User: The target is the DNA-binding transcriptional regulator BasR from Enterobacteriaceae.

Target sequence: MRWKSYTARIRALLRRHNNQGESELIVGNLTLNMGRRQVWMSGEELILTPKEYALLSRLMLKAGSPVHREILYNDIYNWDNEPSTNTLEVHIHNLRDKVGKARIRTVRGFGYMLVANEEN

Starting binder: SPLEGYSPEDRRFMEDFLRLLRREAKRDPEAREILQELQEILAFMEIDKEDILELFRIFFRRFMRYLARQ

Folding the sequences together gives this model.
């Protein structure tokens, strides 16, 4: 229990800053570096589109907790793009193919959640 | 109140926006839709308080843009 509480405190303290994100966030076998905009899985860099990075980084920051679909939409379309409801599901599908289908859960009527354990 | 645990400034913003939406929902379907969505979000038991506030800001910007076009 203390390890789980410590991990949650690390997540709560991390804030992505644009050019000053120096911290790494670790969720199971996933490691996020916000300053370099890179994610590794089991030591190998994941090749992500900018939208996939935005989704995965948000889900990692809130790992174990559901993230509402409107927040995720805003993350991928908050600069100048028209809202497009069909593209979130496409990006989630592609992301599942990269991190594991069981790793990202659909929370019915709400949004999505990254499972904190890499094997679930 | 479901808005306990926020800073006074954030709580006032959220309360003021809900008050505005309740007043406008009688004659504005966009206000009614947004009010219903925010009420459902507030009823969702496992949503993070930080995320609730972010959703209020998202819907506030959406509503302000909608009003500017009217």
């Amino acid at each position: 229990m203390r390890w789980k509480s410590y991990t949650a405190r690390i997540r709560a303290l991390l804030r992505r800053h644009n050019n000053q994100g120096e911290s790494e966030l670790i969720v199971g076998n996933l490691t996020l570096n916000m300053g370099r905009r890179q994610v590794w899985m089991s030591g190998e860099e994941l090749i992500l589109t900018p939208k996939e990075y935005a989704l995965l980084s948000r889900l990692m920051l809130k790992a174990g907790s559901p993230v509402h679909r409107e927040i995720l939409y805003n993350d991928i379309y908050n600069w100048d793009n028209e809202p497009s409801t069909n593209t979130l599901e496409v990006h989630i599908h592609n992301l599942r193919d990269k991190v594991g289908k069981a790793r990202i859960r659909t929370v019915r009527g709400f949004g999505y959640m990254l499972v904190a354990n890499e094997e679930n | 109140s479901p808005l306990e645990g926020y800073s006074p400034e954030d709580r006032r913003f959220m309360e003021d926006f809900l008050r505005l939406l309740r007043r406008e929902a009688k004659r504005d379907p966009e206000a009614r839709e947004i009010l219903q969505e925010l009420q459902e979000i507030l009823a969702f038991m496992e949503i993070d308080k930080e995320d609730i506030l972010e959703l209020f800001r998202i819907f506030f910007r959406r509503f302000m843009r909608y009003l500017a076009r009217q």

Every structure here, and every gain, loss or tie, is computed rather than measured.

What happens with binder substitutions F to W at position 44, E to L at 46 and I to V at 58?

Expert: The design ranks worse, so the start remains the current lead. There, binder F44 rests on target F110, E46 grazes target P66, and I58 lies against target I71 and N74. The variant has no reliable pose to show which substitution hurts.

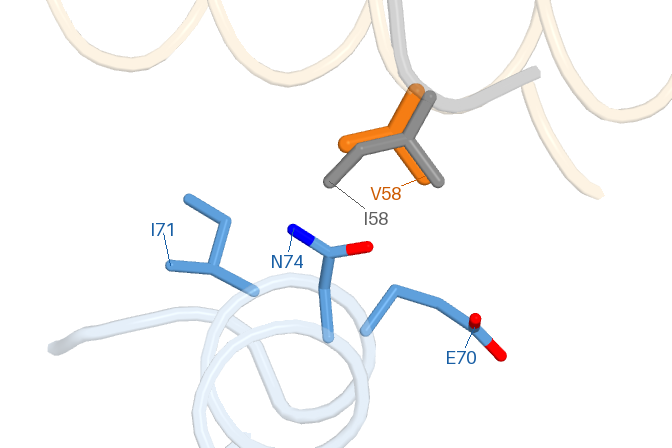
I to V at position 58, overlaid on the earlier pose, with the old side chain gray, the new one orange, and target E70, I71 and N74 blue. Each close-up shows one of several predicted models, with close polar atoms joined by dashes; only those that persist from model to model count as bonds in the text.

User: What about E to R at position 33, Q to R at 36 and E to A at 37?

Expert: This ranks better and becomes the current lead. None of these second-helix positions steadily touches the target before or after, but the pose shifts and binder R62 gains a salt bridge to target E70. A less negative helix may suit that acidic neighborhood.

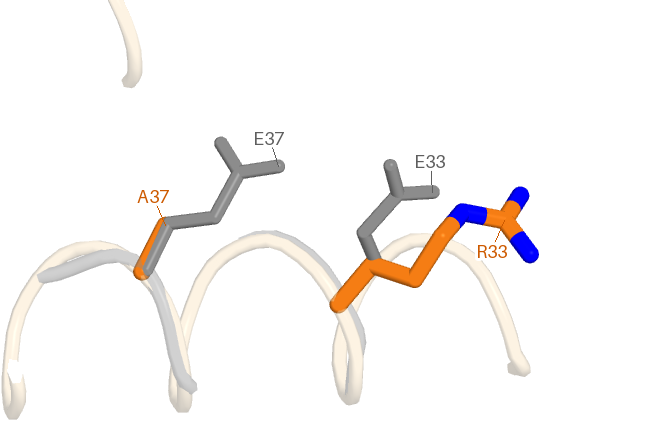
E to A at position 37 and E to R at 33, with the old binder overlaid on the new pose.

User: And D to E at position 51, F to Y at 60 and R to Y at 61?

Expert: The modelled interaction gets weaker. In the current lead, binder D51 pairs with target K62 and touches I71, while positions 60 and 61 make no steady contact. A longer acid might fit poorly, but the variant cannot be placed confidently.

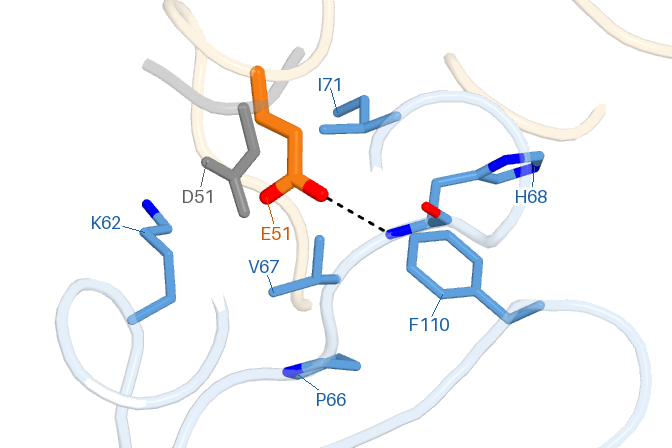
D to E at position 51, near target K62, H68 and I71.

User: What does R to Q at position 57 do alone?

Expert: It is predicted to boost binding and is carried forward. Binder R57 has no steady partner, whereas Q57 meets target W3 in a shifted pose. The shorter, neutral side chain may settle more easily beside that ring.

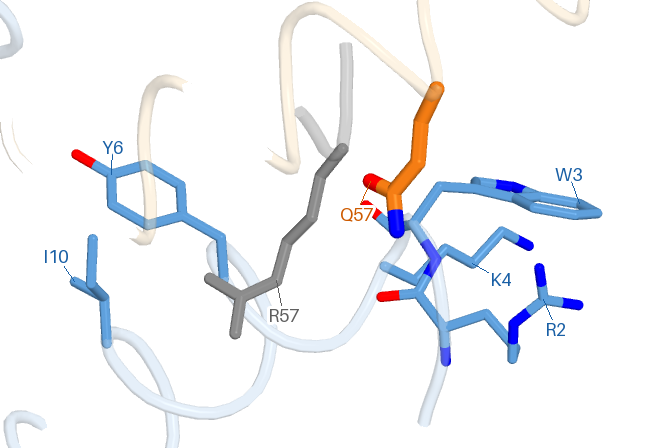
R to Q at position 57, near target R2, W3, K4 and Y6.

User: How about E to L at position 9, E to M at 50 and E to D at 54?

Expert: That design ranks far lower. In the current lead, binder E9 touches target R2, E50 touches target Y6, and E54 forms a salt bridge with target R58 while contacting Y6 and I71. Removing two acids and shortening another may spoil the charge match, though no dependable pose confirms it.

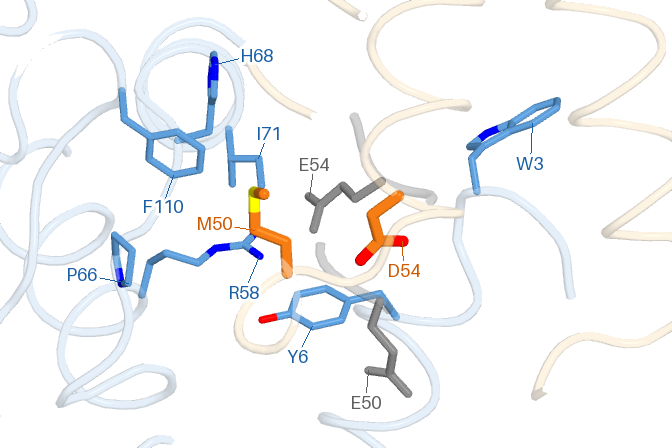
E to D at position 54 and E to M at 50, overlaid on the earlier pose near target Y6, R58 and I71.

User: And F to Q at position 17 with E to G at 46?

Expert: The pair ranks higher and joins the current lead. Position 17 has no steady target contact either way, and glycine keeps only a trace of binder E46's contact with target P66. The pose shifts, but these contacts do not explain the gain.

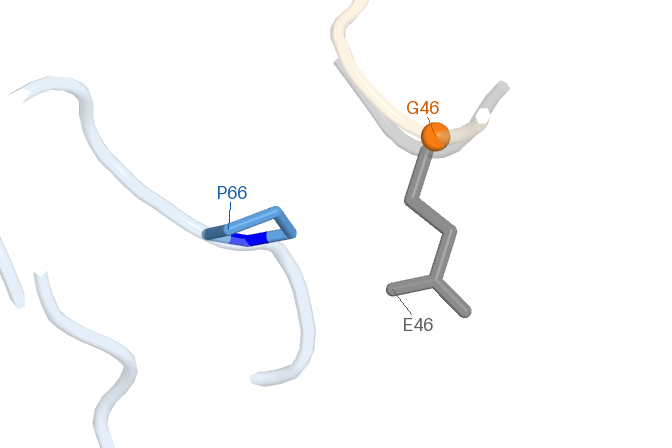
E to G at position 46, beside target P66.

User: What of L to Y at position 55, I to S at 58 and R to L at 62?

Expert: Together they are predicted to diminish binding. In a different pose, binder Y55 hydrogen-bonds to the target backbone at P66 and H68. However, S58 hardly reaches target I71, and position 62 trades its salt bridge with target E70 for contact with N74 and W79. Those third-helix losses may outweigh the new bonds.

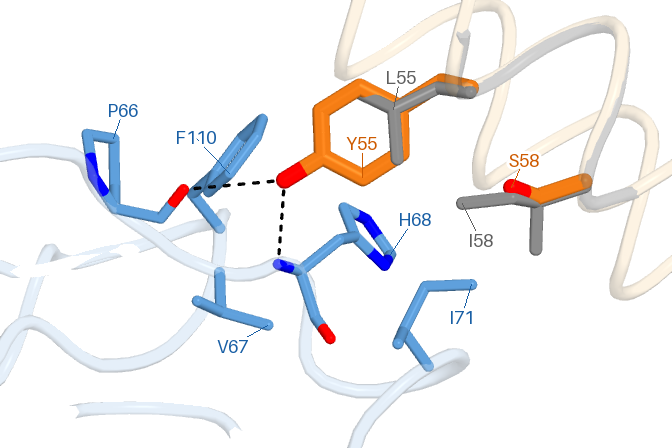
L to Y at position 55 and I to S at 58, with the old binder overlaid on the new pose near target P66, H68 and I71.

User: And just L to F at position 55?

Expert: It ranks far worse. Binder L55 sits against target H68 and I71, and the variant has no trustworthy pose. With these neighbors in place, the larger ring may lack room.

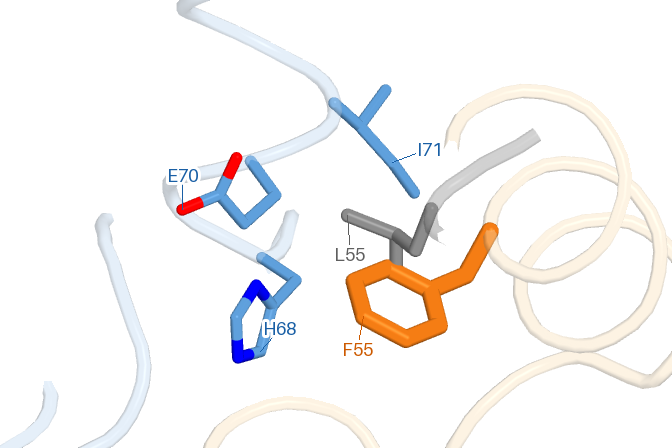
L to F at position 55, near target H68, E70 and I71.

User: What about F to W at position 44, L to M at 55 and R to Y at 62?

Expert: The modelled interaction gets much weaker. The substitutions affect binder F44 on target P66, V107 and F110, binder L55 on target H68 and I71, and the salt bridge to target E70. Altered shape and lost charge could both matter, but the new pose is uncertain.

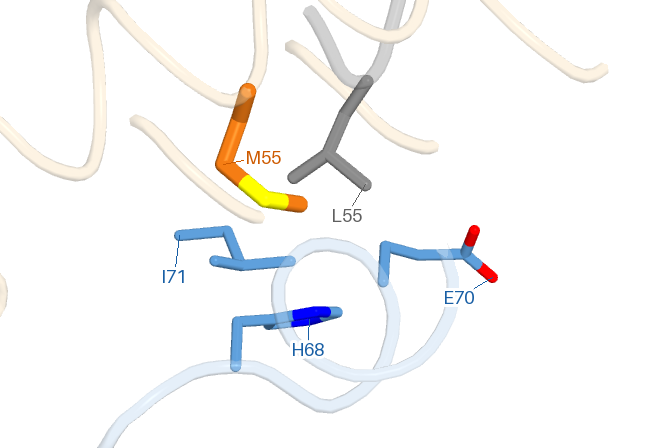
L to M at position 55, near target H68, E70 and I71.

User: How do E to L at position 30, L to F at 55 and F to L at 59 fare?

Expert: They rank better and are kept. In a different pose, binder F55 contacts target V67 and I71 instead of H68 and I71. Binder L59 keeps target E70 and adds I71, while position 30 still has no steady partner. Since F55 alone ranks far worse, shrinking position 59, one helical turn away, plausibly makes room for it, although position 30 may also contribute.

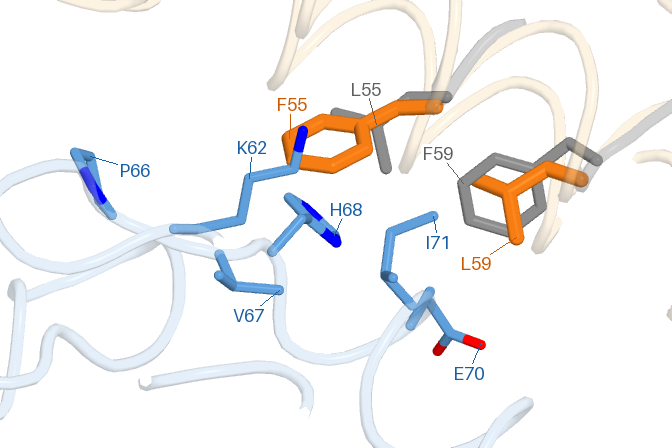
L to F at position 55 and F to L at 59, with the old binder overlaid on the new pose near target V67, E70 and I71.

User: And L to V at position 59 with R to Y at 62?

Expert: This ranks much lower. Binder V59 loses target E70 and I71, perhaps because valine is too short. Binder R62 now lies against target N74 and W79, and tyrosine keeps only W79. As the pose shifts, binder F55 also leaves target V67, and binder D48 loses its salt bridge to target R9.

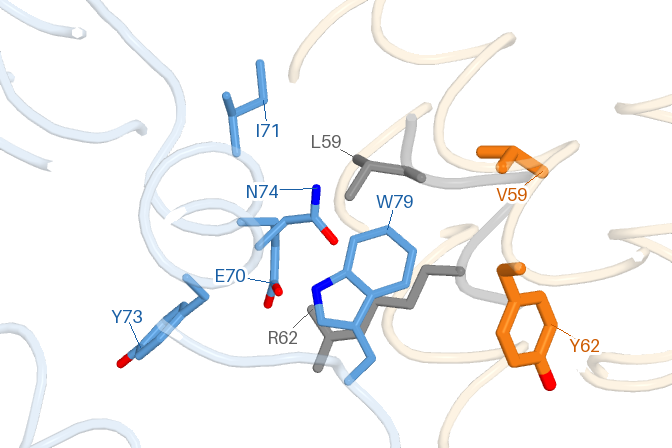
R to Y at position 62 and L to V at 59, near target E70, I71, N74 and W79.

User: What follows from R to E at position 33, E to D at 40 and E to R at 54?

Expert: They are predicted to diminish binding sharply. In the current lead, binder R33 pairs with target E70, E40 with target R69 and H68, and E54 with target R58 and K62. Both reversals would bring like charges together, a likely penalty, though the variant yields no reliable pose.

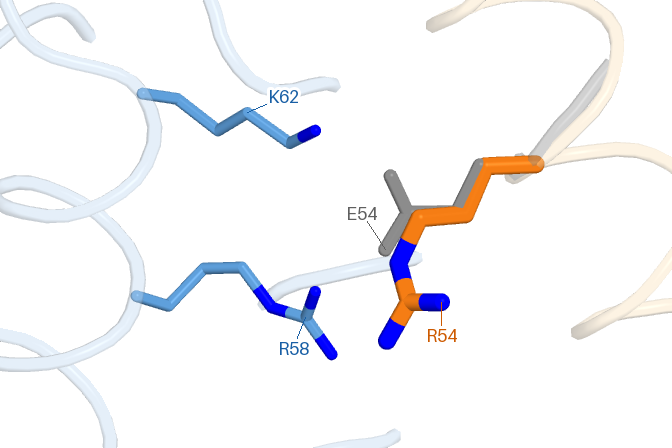
E to R at position 54, overlaid on the earlier pose beside target R58 and K62.

User: And E to A at position 40, F to L at 44 and R to L at 62?

Expert: The design ranks far worse. Alanine cannot reproduce binder E40's hydrogen bond and salt bridge, and leucines replace both the ring on target V107 and F110 and the arginine on target N74 and W79. With the pose unresolved, the cause stays open.

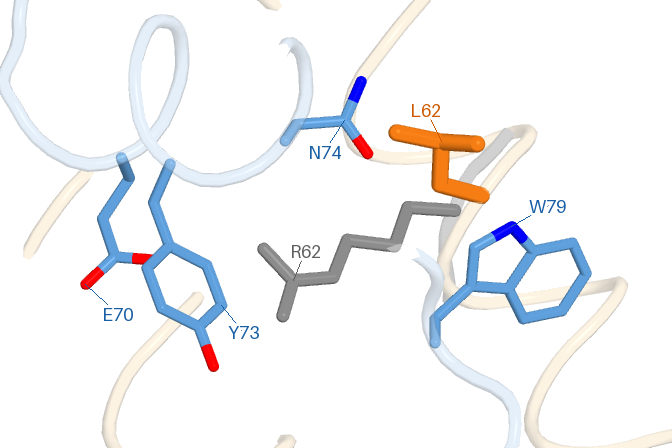
R to L at position 62, overlaid on the earlier pose near target N74 and W79.

User: What about F to V at position 44, E to D at 54 and F to L at 55?

Expert: The modelled interaction becomes far weaker. Binder V44 keeps target F110 but loses V107, and D54 keeps target K62 but loses R58. L55 still touches target V67 and I71. Binder D48 and D51 lose their salt bridges too, although F63 gains target W79. The shorter side chains seem to lack reach.

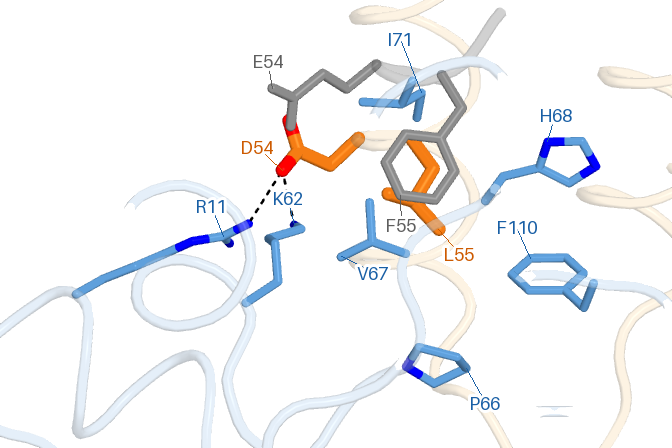
F to L at position 55 and E to D at 54, near target K62, V67 and I71.

User: And A to Q at position 25, D to S at 48 and Y to H at 66?

Expert: This ranks higher and becomes the current lead. Positions 25 and 66 have no steady target contact before or after, S48 gives up the salt bridge to target R9, and binder R62 loses target W79. The contacts leave the improvement unexplained.

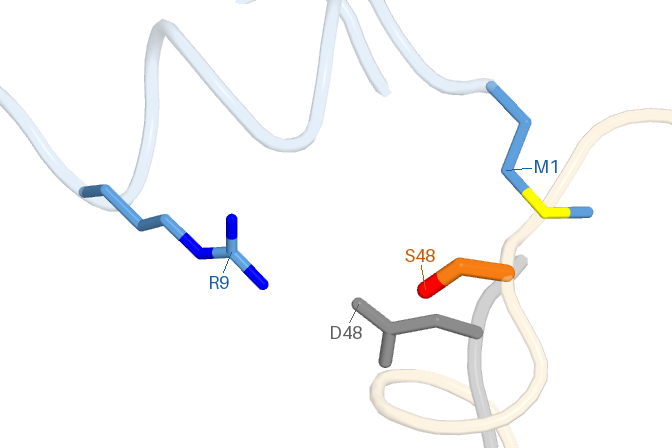
D to S at position 48, near target M1 and R9.

User: What does R to T at position 62 do?

Expert: It ranks about the same, so R62 stays. Threonine replaces packing against target N74 with a hydrogen bond. Binder L30 and R33 gain target W79, and R33 also meets target Y73, while binder L59 loses target E70. These changes may offset one another.

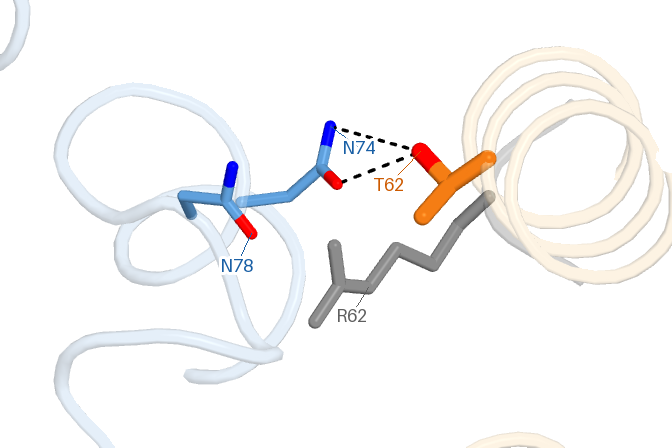
R to T at position 62, near target N74 and N78.

User: And E to S at position 40 with I to Y at 47?

Expert: Predicted binding is essentially unchanged, and the current lead stands. Position 40 exchanges its bonds to target H68 and R69 for contact with F110. Binder Y47 retains target P66 and F110 and adds a hydrogen bond to the P66 backbone, which may help compensate as other contacts rearrange.

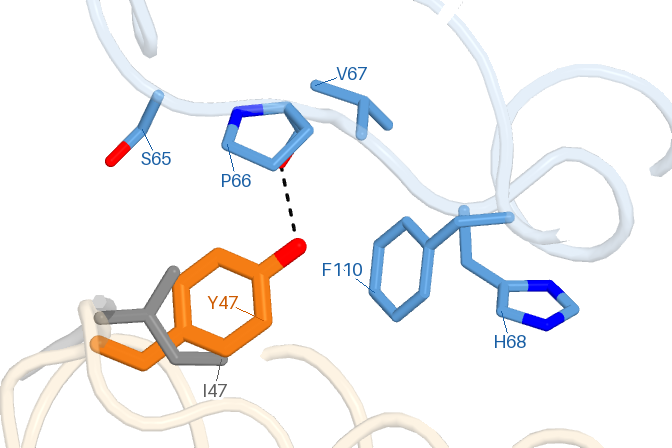
I to Y at position 47, with the old binder overlaid on the new pose near target P66 and F110.

User: Which design is best overall, and what does this target want?

Expert: The lead that gains Q25, S48 and H66 is best, ranking far better than the start, with a confidently predicted interface. It also carries Q17, L30, R33, R36, A37, G46, F55, Q57 and L59.

Its sequence: SPLEGYSPEDRRFMEDQLRLLRREQKRDPLARRILRALQEILAFMGISKEDILEFFQILFRRFMRHLARQ

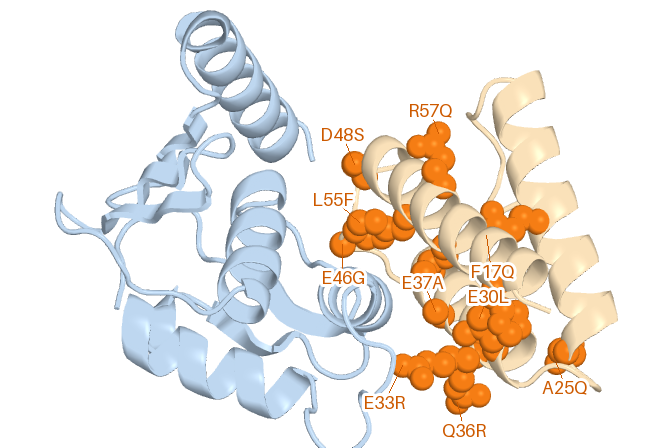
The whole final complex, with the target pale blue, the binder pale orange, and side chains that differ from the start as orange spheres.

The predictions favor a hydrophobic center. Binder I41, F44 and I47 cover the target patch of P66, H68, V107 and F110, while binder F55, I58 and L59 surround target I71. Size appears to depend on neighbors, since phenylalanine at 55 is favored alongside L59 and L30 but not alone.

Around that center, they favor complementary charges: binder R33 against target E70, E40 against target R69, and D51 and E54 against the target's K62 and R58 patch. Position 62 accepts arginine or threonine beside target N74, and serine at 40 is tolerated together with Y47.

They disfavor designs that reverse the charges at 33 and 54, replace F44, or shorten E54, I58 or L59, although each of these warnings comes from substitutions made in combination.